User: The target is head completion nuclease: MGNYHQGKYRPQNPKKYKGDASNIVYRSSWERTFAKWCDLTESVLDWGSEEKCLWYYDPISKKKRRYFPDFIIRVRESDGLIVTRMVEIKPHKQVVGPPTNPKRKTKAWLNQVHTYVTNMAKWDAAREVCENRGWQFVIITEYELGLKKRK

The starting binder is a nanobody, numbered sequentially along its chain: EVQLVESGGGVVQPGGSLRLSCAASGFLIDLNNMYWYRQAAGIERELIAAIRFVGITQYVDSVKGRFTISRDNSENTMYLQMNSLRAEDTGLYYCARKPLTGYPPLMTEDYDSWGQGTLVTVSS

A model of the two together, with the target as the first chain:
């Protein structure tokens, strides 16, 4: 995360929260901002933070691993239909990945490649789960939150 | 089905004020990132203000302190309050939507919706 700030979010609408509303942990100011939107927005019917997991195959470790999406929310669209969204909050650089043809294959670059490959495996599994359930998978970066301006 | 309708444009003297409205239908503005753009004659549209789904607002430097973007979620309408208007603010003003779908977020052209625009003329 771009801003490492951990704390507990105290909701104004605890009945909207799917889980223990007294123990909603955020791990960045970005997650706190999103949690506040969930809590205060009437079109968000309910929401949970890191409450559900799914399985994916990690091609780096060659093992099945668990992955907890940052949020799962239910929204009511303008047509009255209810849509479930699985939400991941990540820096844009982690979504696009490291350079594919670096001048040197440093240890730092290799770590970035491993993170990117693991993330893509997680998100492919998340997208498949969402497709099978009729849910939407959404990745939100600093640009969607308005924390950085993009041309 | 998605529709954006701008209104509130007109002719105003330098130093004057206008309030633009963007009425949305077919989607909810509190679930989307919303934008105001303007286009002066002979140049490309420029982004001037944004209100993010979380409520964070952003402005280009040329309008900071003079323009205020806001929304009324119960009316599904976005506004642009324009104060201290200058001749260079003359142009066609558009509202736009960027939905929160897919990954990575695509550039605006693939799921953006645009209004027809409302004309603002600042002249003495």
């Amino acid at each position: 995360m771009g801003n490492y700030h951990q704390g507990k979010y105290r909701p104004q609408n605890p009945k909207k929260y799917k889980g223990d509303a007294s123990n909603i942990v955020y791990r960045s100011s970005w997650e706190r901002t999103f949690a506040k939107w969930c809590d205060l927005t009437e079109s968000v019917l309910d929401w949970g933070s890191e409450e559900k997991c799914l399985w994916y195959y990690d091609p780096i470790s060659k093992k099945k691993r668990r992955y907890f999406p940052d949020f799962i929310i239910r929204v009511r669209e303008s047509d009255g239909l209810i849509v479930t969204r699985m939400v991941e909050i990540k820096p844009h650089k982690q979504v696009v990945g490291p350079p594919t043809n670096p001048k040197r294959k440093t240890k730092a670059w290799l770590n970035q490649v491993h993170t990117y490959v693991t993330n893509m495996a997680k998100w492919d599994a998340a997208r498949e789960v969402c497709e099978n359930r009729g849910w939407q998978f959404v990745i939100i970066t600093e640009y969607e939150l308005g924390l950085k301006k993009r041309k | 089905e998605v529709q954006l309708v701008e209104s509130g444009g007109g002719v105003v003297q330098p130093g004057g004020s206008l309030r633009l409205s963007c009425a949305a239908s077919g989607f909810l503005i509190d679930l989307n990132n919303m934008y105001w753009y303007r286009q002066a004659a002979g140049i490309e549209r420029e982004l001037i203000a944004a209100i993010r789904f979380v409520g964070i607002t952003q402005y280009v430097d040329s309008v900071k302190g003079r323009f205020t973007i806001s929304r009324d979620n119960s009316e599904n309408t976005m506004y642009l309050q324009m104060n201290s208007l200058r001749a260079e603010d003359t142009g066609l003003y558009y509202c736009a939507r960027k939905p929160l779908t897919g990954y990575p977020p695509l550039m605006t052209e693939d799921y953006d919706s645009w209004g027809q625009g409302t004309l603002v003329t600042v002249s003495s």

Every structure and binding outcome here is computed rather than measured.

The first mutation is D112L in CDR3, where D112 has no steady contact with the target. What happens?

Reply: The design is a better predicted binder and becomes the incumbent. L112 makes no steady contact either, but binder P105 now packs against target I139, and binder M107 against target H92. The benefit is probably indirect, through how CDR3 settles.

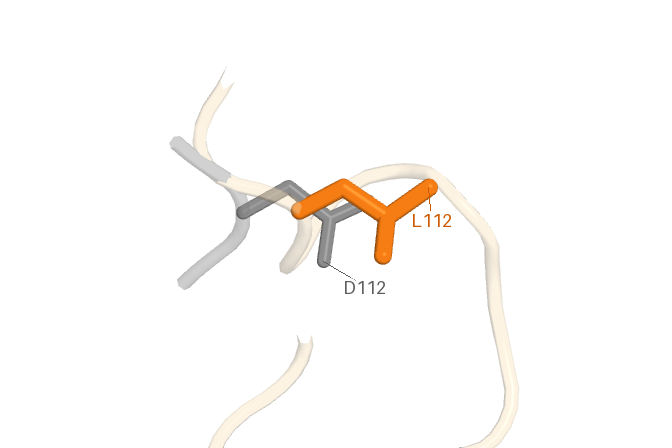
D112L is shown with the old side chain gray and the new one orange; target residues, blue in close-ups, are too distant to appear here. In every panel, a dashed line is a polar contact in that particular model; some don't hold up in repeat predictions, and the text doesn't count them.

User: In CDR1, L28 rests against target E77 and S78, while D30 touches target T41 and makes a backbone hydrogen bond to target W37. What about L28F with D30G?

Reply: That gives a far poorer predicted binder, with no reliable placement on the target. The ring may be too bulky, or glycine may loosen the loop, but the two effects cannot be separated.

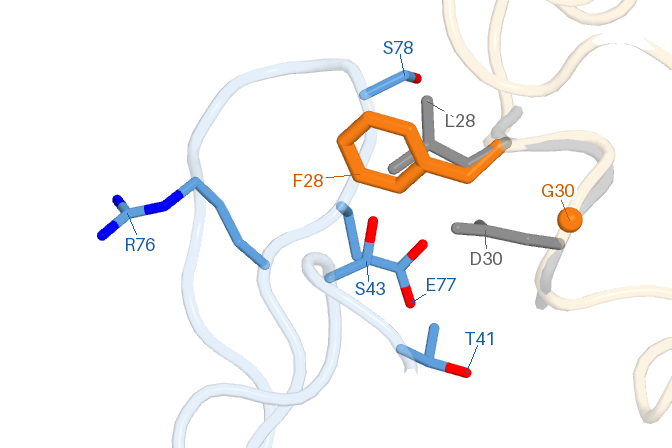
L28F and D30G are overlaid on the earlier pose beside target T41, S43, E77 and S78.

User: I56 in CDR2 contacts target G146, and T101 in CDR3 grazes target R85, Q136 and V138. How do I56L and T101S fare together?

Reply: They make a poorer predicted binder, so the incumbent stays. L56 only brushes target L145, G146 and L147, S101 remains marginal, and binder Q58 stops packing against target G146. A looser fit around that glycine may be responsible, though neither mutation is isolated.

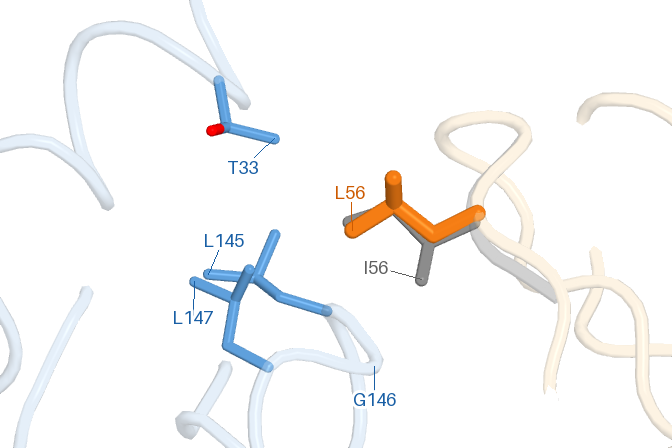
I56L is shown with target T33, L145, G146 and L147.

User: L31 in CDR1 lies against target W37, S43 and V75. F53 in CDR2 packs among target F34, W37, I140 and L145, with a backbone hydrogen bond to W37. What do L31I and F53W do?

Reply: The result is a much poorer predicted binder and is dropped. No dependable pose emerges, so there are no contacts to interpret. Both mutations keep hydrophobic character, which suggests that shape or size matters at one or both positions.

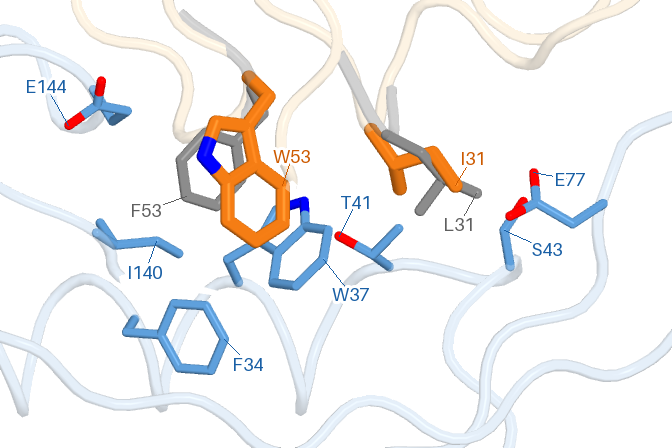
L31I and F53W are overlaid on the earlier pose near target F34, W37, S43 and I140.

User: R52 in CDR2 leans on target L145 and G146. What about R52K?

Reply: This is a better predicted binder, and R52K joins D112L in the incumbent. K52 keeps both contacts and adds a hydrogen bond to the backbone of target Y143. Binder Q58 gains packing against target K149, and binder K98 forms a salt bridge with target E144. Lysine's compact charged tip may reach the backbone carbonyl more easily than arginine's broad one.

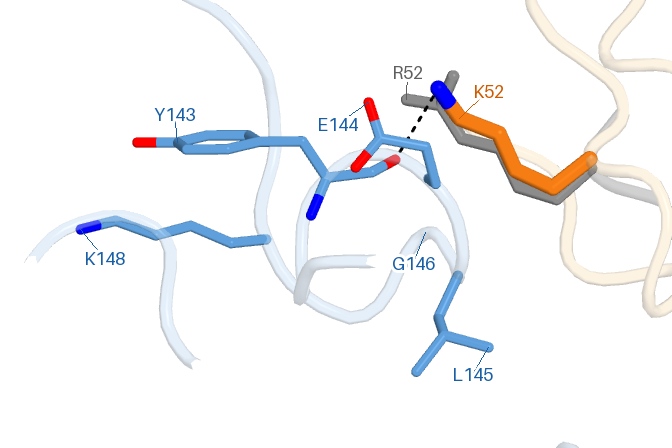
R52K is shown with target Y143, E144, L145, G146 and K148.

User: Binder F53 now touches target F34, W37, I140, E144 and L145. How does F53I compare?

Reply: It is a poorer predicted binder than the incumbent. I53 retains only the packing and backbone hydrogen bond with target W37, and binder K98 loses its salt bridge. Isoleucine seems too short to span this largely hydrophobic patch.

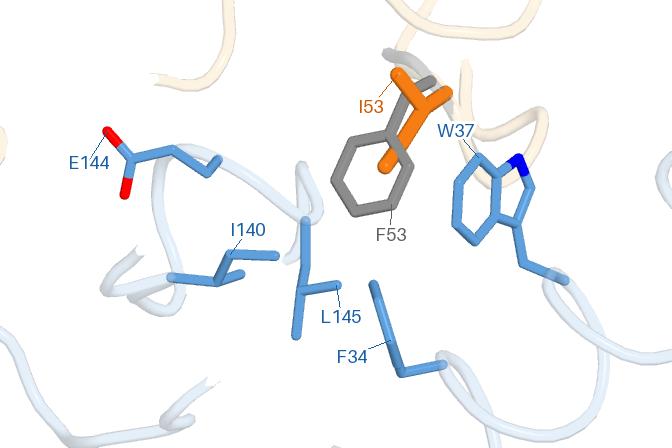
F53I is shown among target F34, W37, I140, E144 and L145.

User: And L31F, replacing the leucine that contacts target W37, S43 and V75?

Reply: A poorer predicted binder results, so leucine stays. F31 still meets target W37 but trades S43 and V75 for R85 and I140. The larger ring apparently cannot use leucine's niche and points elsewhere.

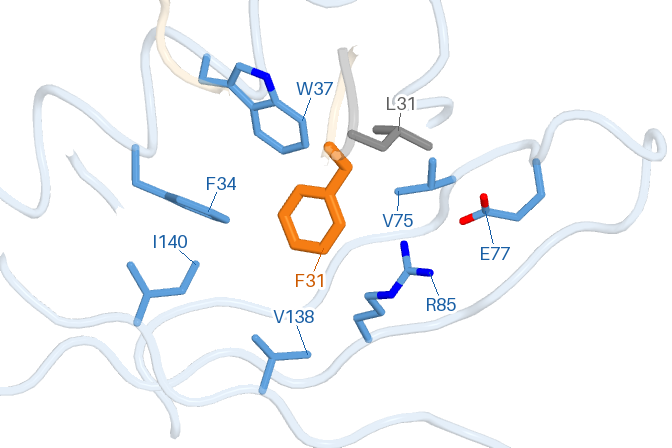
L31F is shown near target W37, V75, R85 and I140.

User: In the incumbent, M107 in CDR3 only skims target E144. What does M107Y change?

Reply: Predicted binding is about the same, and the mutation is not kept. Y107 finds no lasting contact, while binder K98 loses its salt bridge and binder Y103 its packing against target F137. The contacts do not explain why those losses cost so little.

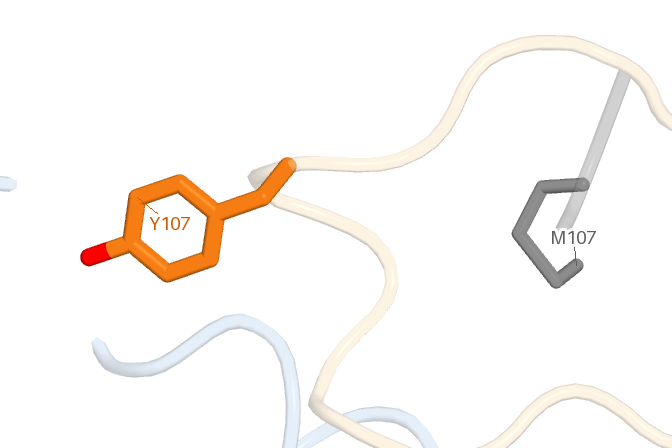
M107Y is shown with the old binder overlaid on the new pose and no target residue near enough to draw.

User: Binder D30 touches target T41 and hydrogen-bonds to target S43, besides its backbone bond to target W37. What happens with D30I?

Reply: The design is a far poorer predicted binder, without a credible pose, and is set aside. Isoleucine's side chain cannot hydrogen-bond, so it probably suits this threonine and serine patch badly. The earlier design containing D30G also fits a need for aspartate, though it carries a second mutation.

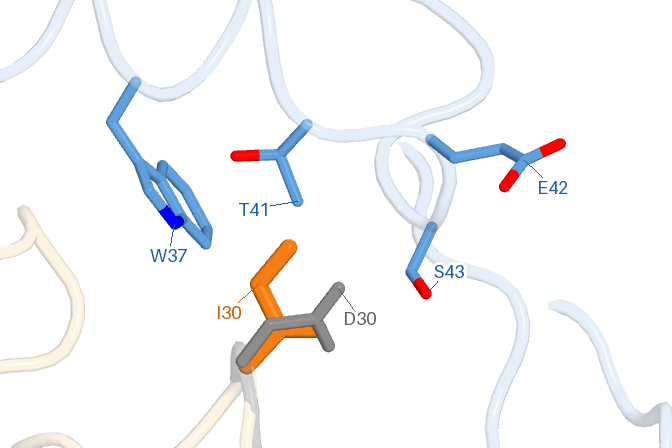
D30I is overlaid on the earlier pose beside target W37, T41, E42 and S43.

User: Y59 in CDR2 makes a backbone hydrogen bond to target K149, and G102 in CDR3 lightly touches target F137, V138 and I139. What about Y59T plus G102K?

Reply: Together they give a better predicted binder, and both enter the incumbent. T59 keeps the backbone bond, and K102 has no stable contact. Binder L100 gains packing against target I140 and binder T101 against target V138, although binder Y103 leaves target W123. Binder K98 also no longer sits near the like charge of target R150. A reseated CDR3 with less repulsion could explain the gain, but neither mutation can take the credit alone.

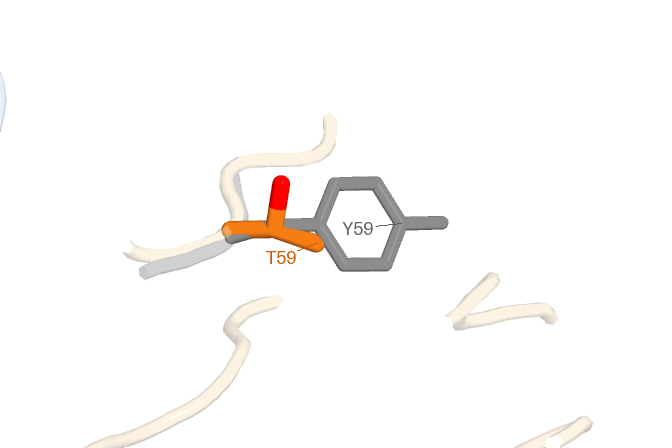
Y59T is shown with no target residue close enough to draw.

User: Binder Q58 hydrogen-bonds to the backbone of target G146 and K148 and touches K149, while binder L31 still meets target W37, S43 and V75. How do L31A and Q58Y fare?

Reply: The pair yields a much poorer predicted binder and is discarded. A31 merely grazes target W37, and Y58 keeps the K149 packing but neither hydrogen bond. Binder T59 loses its backbone bond, and CDR3 loses packing against target I140 and F137. Alanine probably leaves a gap, and tyrosine may not replace glutamine's amide; either could account for the decline.

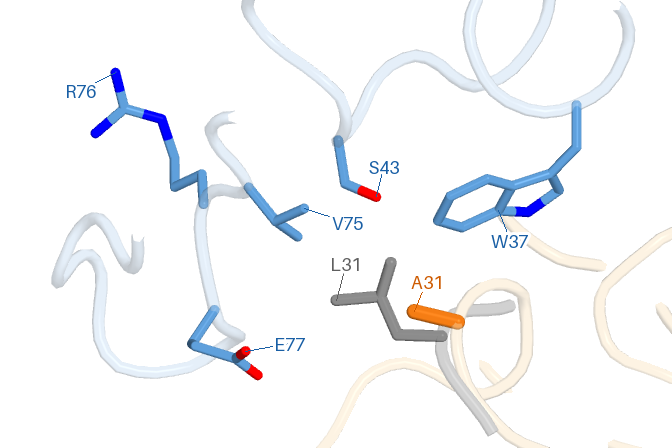
L31A is shown with target W37, S43, V75, R76 and E77.

User: Binder F53 spans target F34, W37, I140, E144 and L145, and its neighbor V54 contacts target T33, W37 and L145. What comes of F53L with V54A?

Reply: This is a far poorer predicted binder, leaving the incumbent unchanged. L53 holds only target W37, and A54 scarcely reaches target T33 and W37. Binder K52, Q58 and L100 each lose a contact too. Shrinking adjacent side chains likely hollows out the hydrophobic center of the interface.

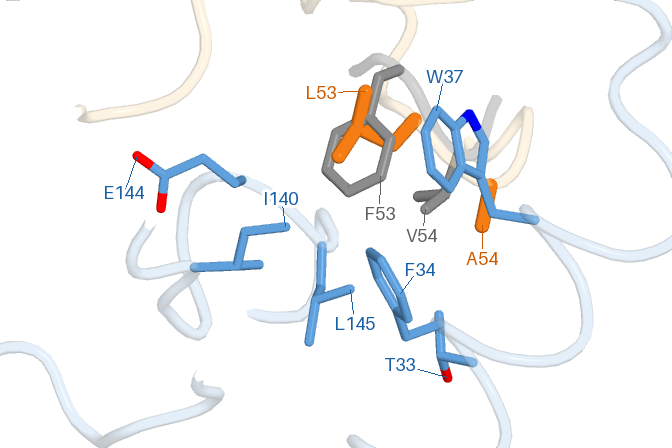
F53L and V54A are shown among target T33, F34, W37, I140, E144 and L145.

User: P104 in CDR3 makes only glancing contact with target V95. What about P104L?

Reply: It produces a much poorer predicted binder, so proline stays. L104 does pack against target W123 and I139, but binder F53, L100 and T101 lose their packing against target E144, I140 and V138, respectively. Proline's rigidity may hold the loop in a shape worth more than the new contacts.

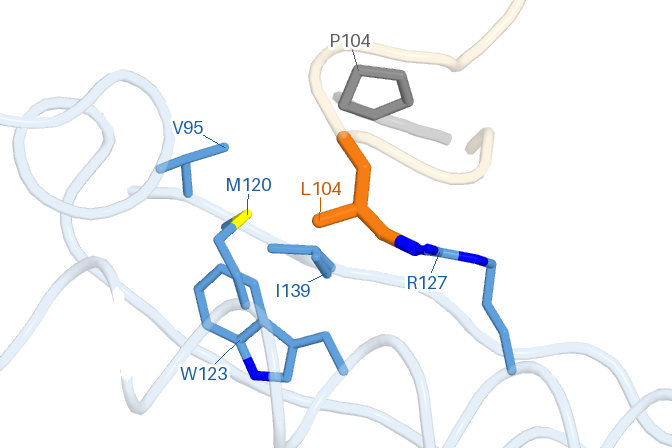
P104L is shown with target V95, M120, W123, R127 and I139.

User: What does F53M do in place of the ring that touches target F34, W37, I140, E144 and L145?

Reply: Against the incumbent, it is a far poorer predicted binder. M53 keeps target F34 and W37 but loses the rest. Binder K98 loses its salt bridge, and CDR3 gives up packing against target V138 and I139. A flexible chain apparently cannot fill the space as a flat ring does.

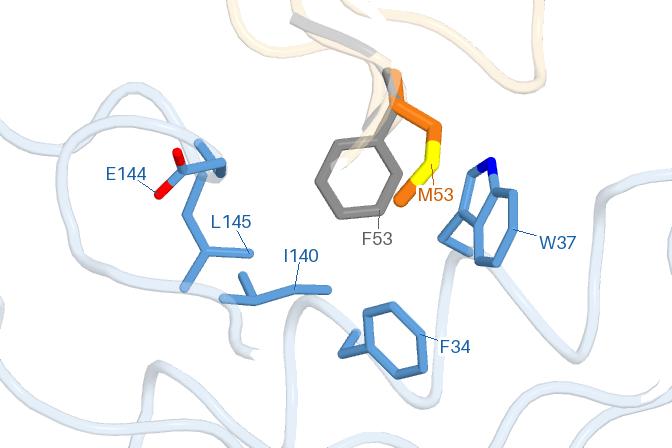
F53M is shown among target F34, W37, I140, E144 and L145.

User: And F53L alone, starting from those same phenylalanine contacts?

Reply: It too is a much poorer predicted binder. L53 keeps just the packing and backbone bond with target W37, presumably lacking the ring's reach. F53L is therefore enough for a large loss without V54A, whose own effect remains unknown.

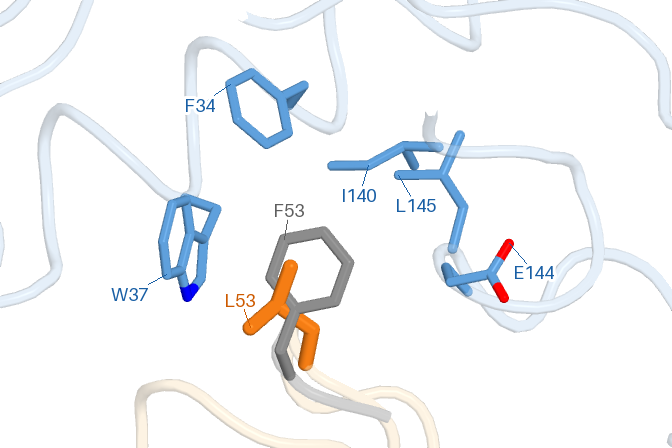
F53L is shown beside target F34, W37, I140, E144 and L145.

User: Which design is best overall?

Reply: The incumbent carrying R52K, Y59T, G102K and D112L, a far better predicted binder than the start, with a confidently modelled interface: EVQLVESGGGVVQPGGSLRLSCAASGFLIDLNNMYWYRQAAGIERELIAAIKFVGITQTVDSVKGRFTISRDNSENTMYLQMNSLRAEDTGLYYCARKPLTKYPPLMTEDYLSWGQGTLVTVSS

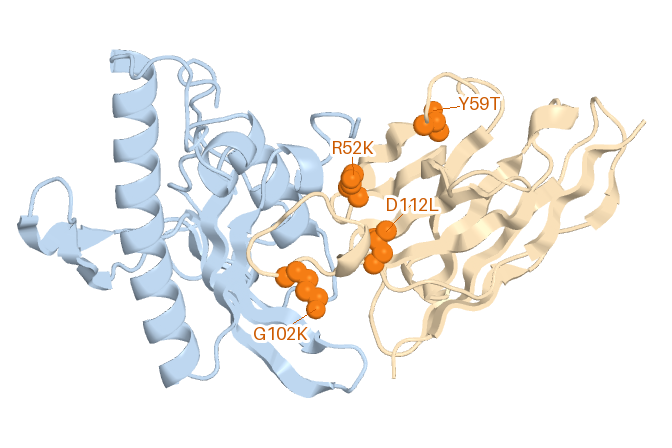
The final complex is shown with the target pale blue, the binder pale orange and the mutated side chains as orange spheres.

User: What does this target want from a binder?

Reply: The predictions favor a closely fitted hydrophobic center around target W37, with phenylalanine at binder position 53, leucine at 31 and V54 alongside. Next to it, they favor aspartate at 30, hydrogen-bonding to target S43. Binder K52 and Q58 supply polar groups to the target backbone from Y143 to K148. In CDR3, K98 pairs with target E144, while L100, T101, Y103 and P105 cover the target strand from F137 to I140, probably helped by proline at 104.

They disfavor non-aromatic replacements at binder position 53, a bulky ring at 31, isoleucine at 30 and leucine at 104. Tryptophan at 53 is also suspect, though it appears only alongside L31I. The predicted gains come from lysine at 52 and from side chains with little direct target contact, with the hydrophobic center left intact.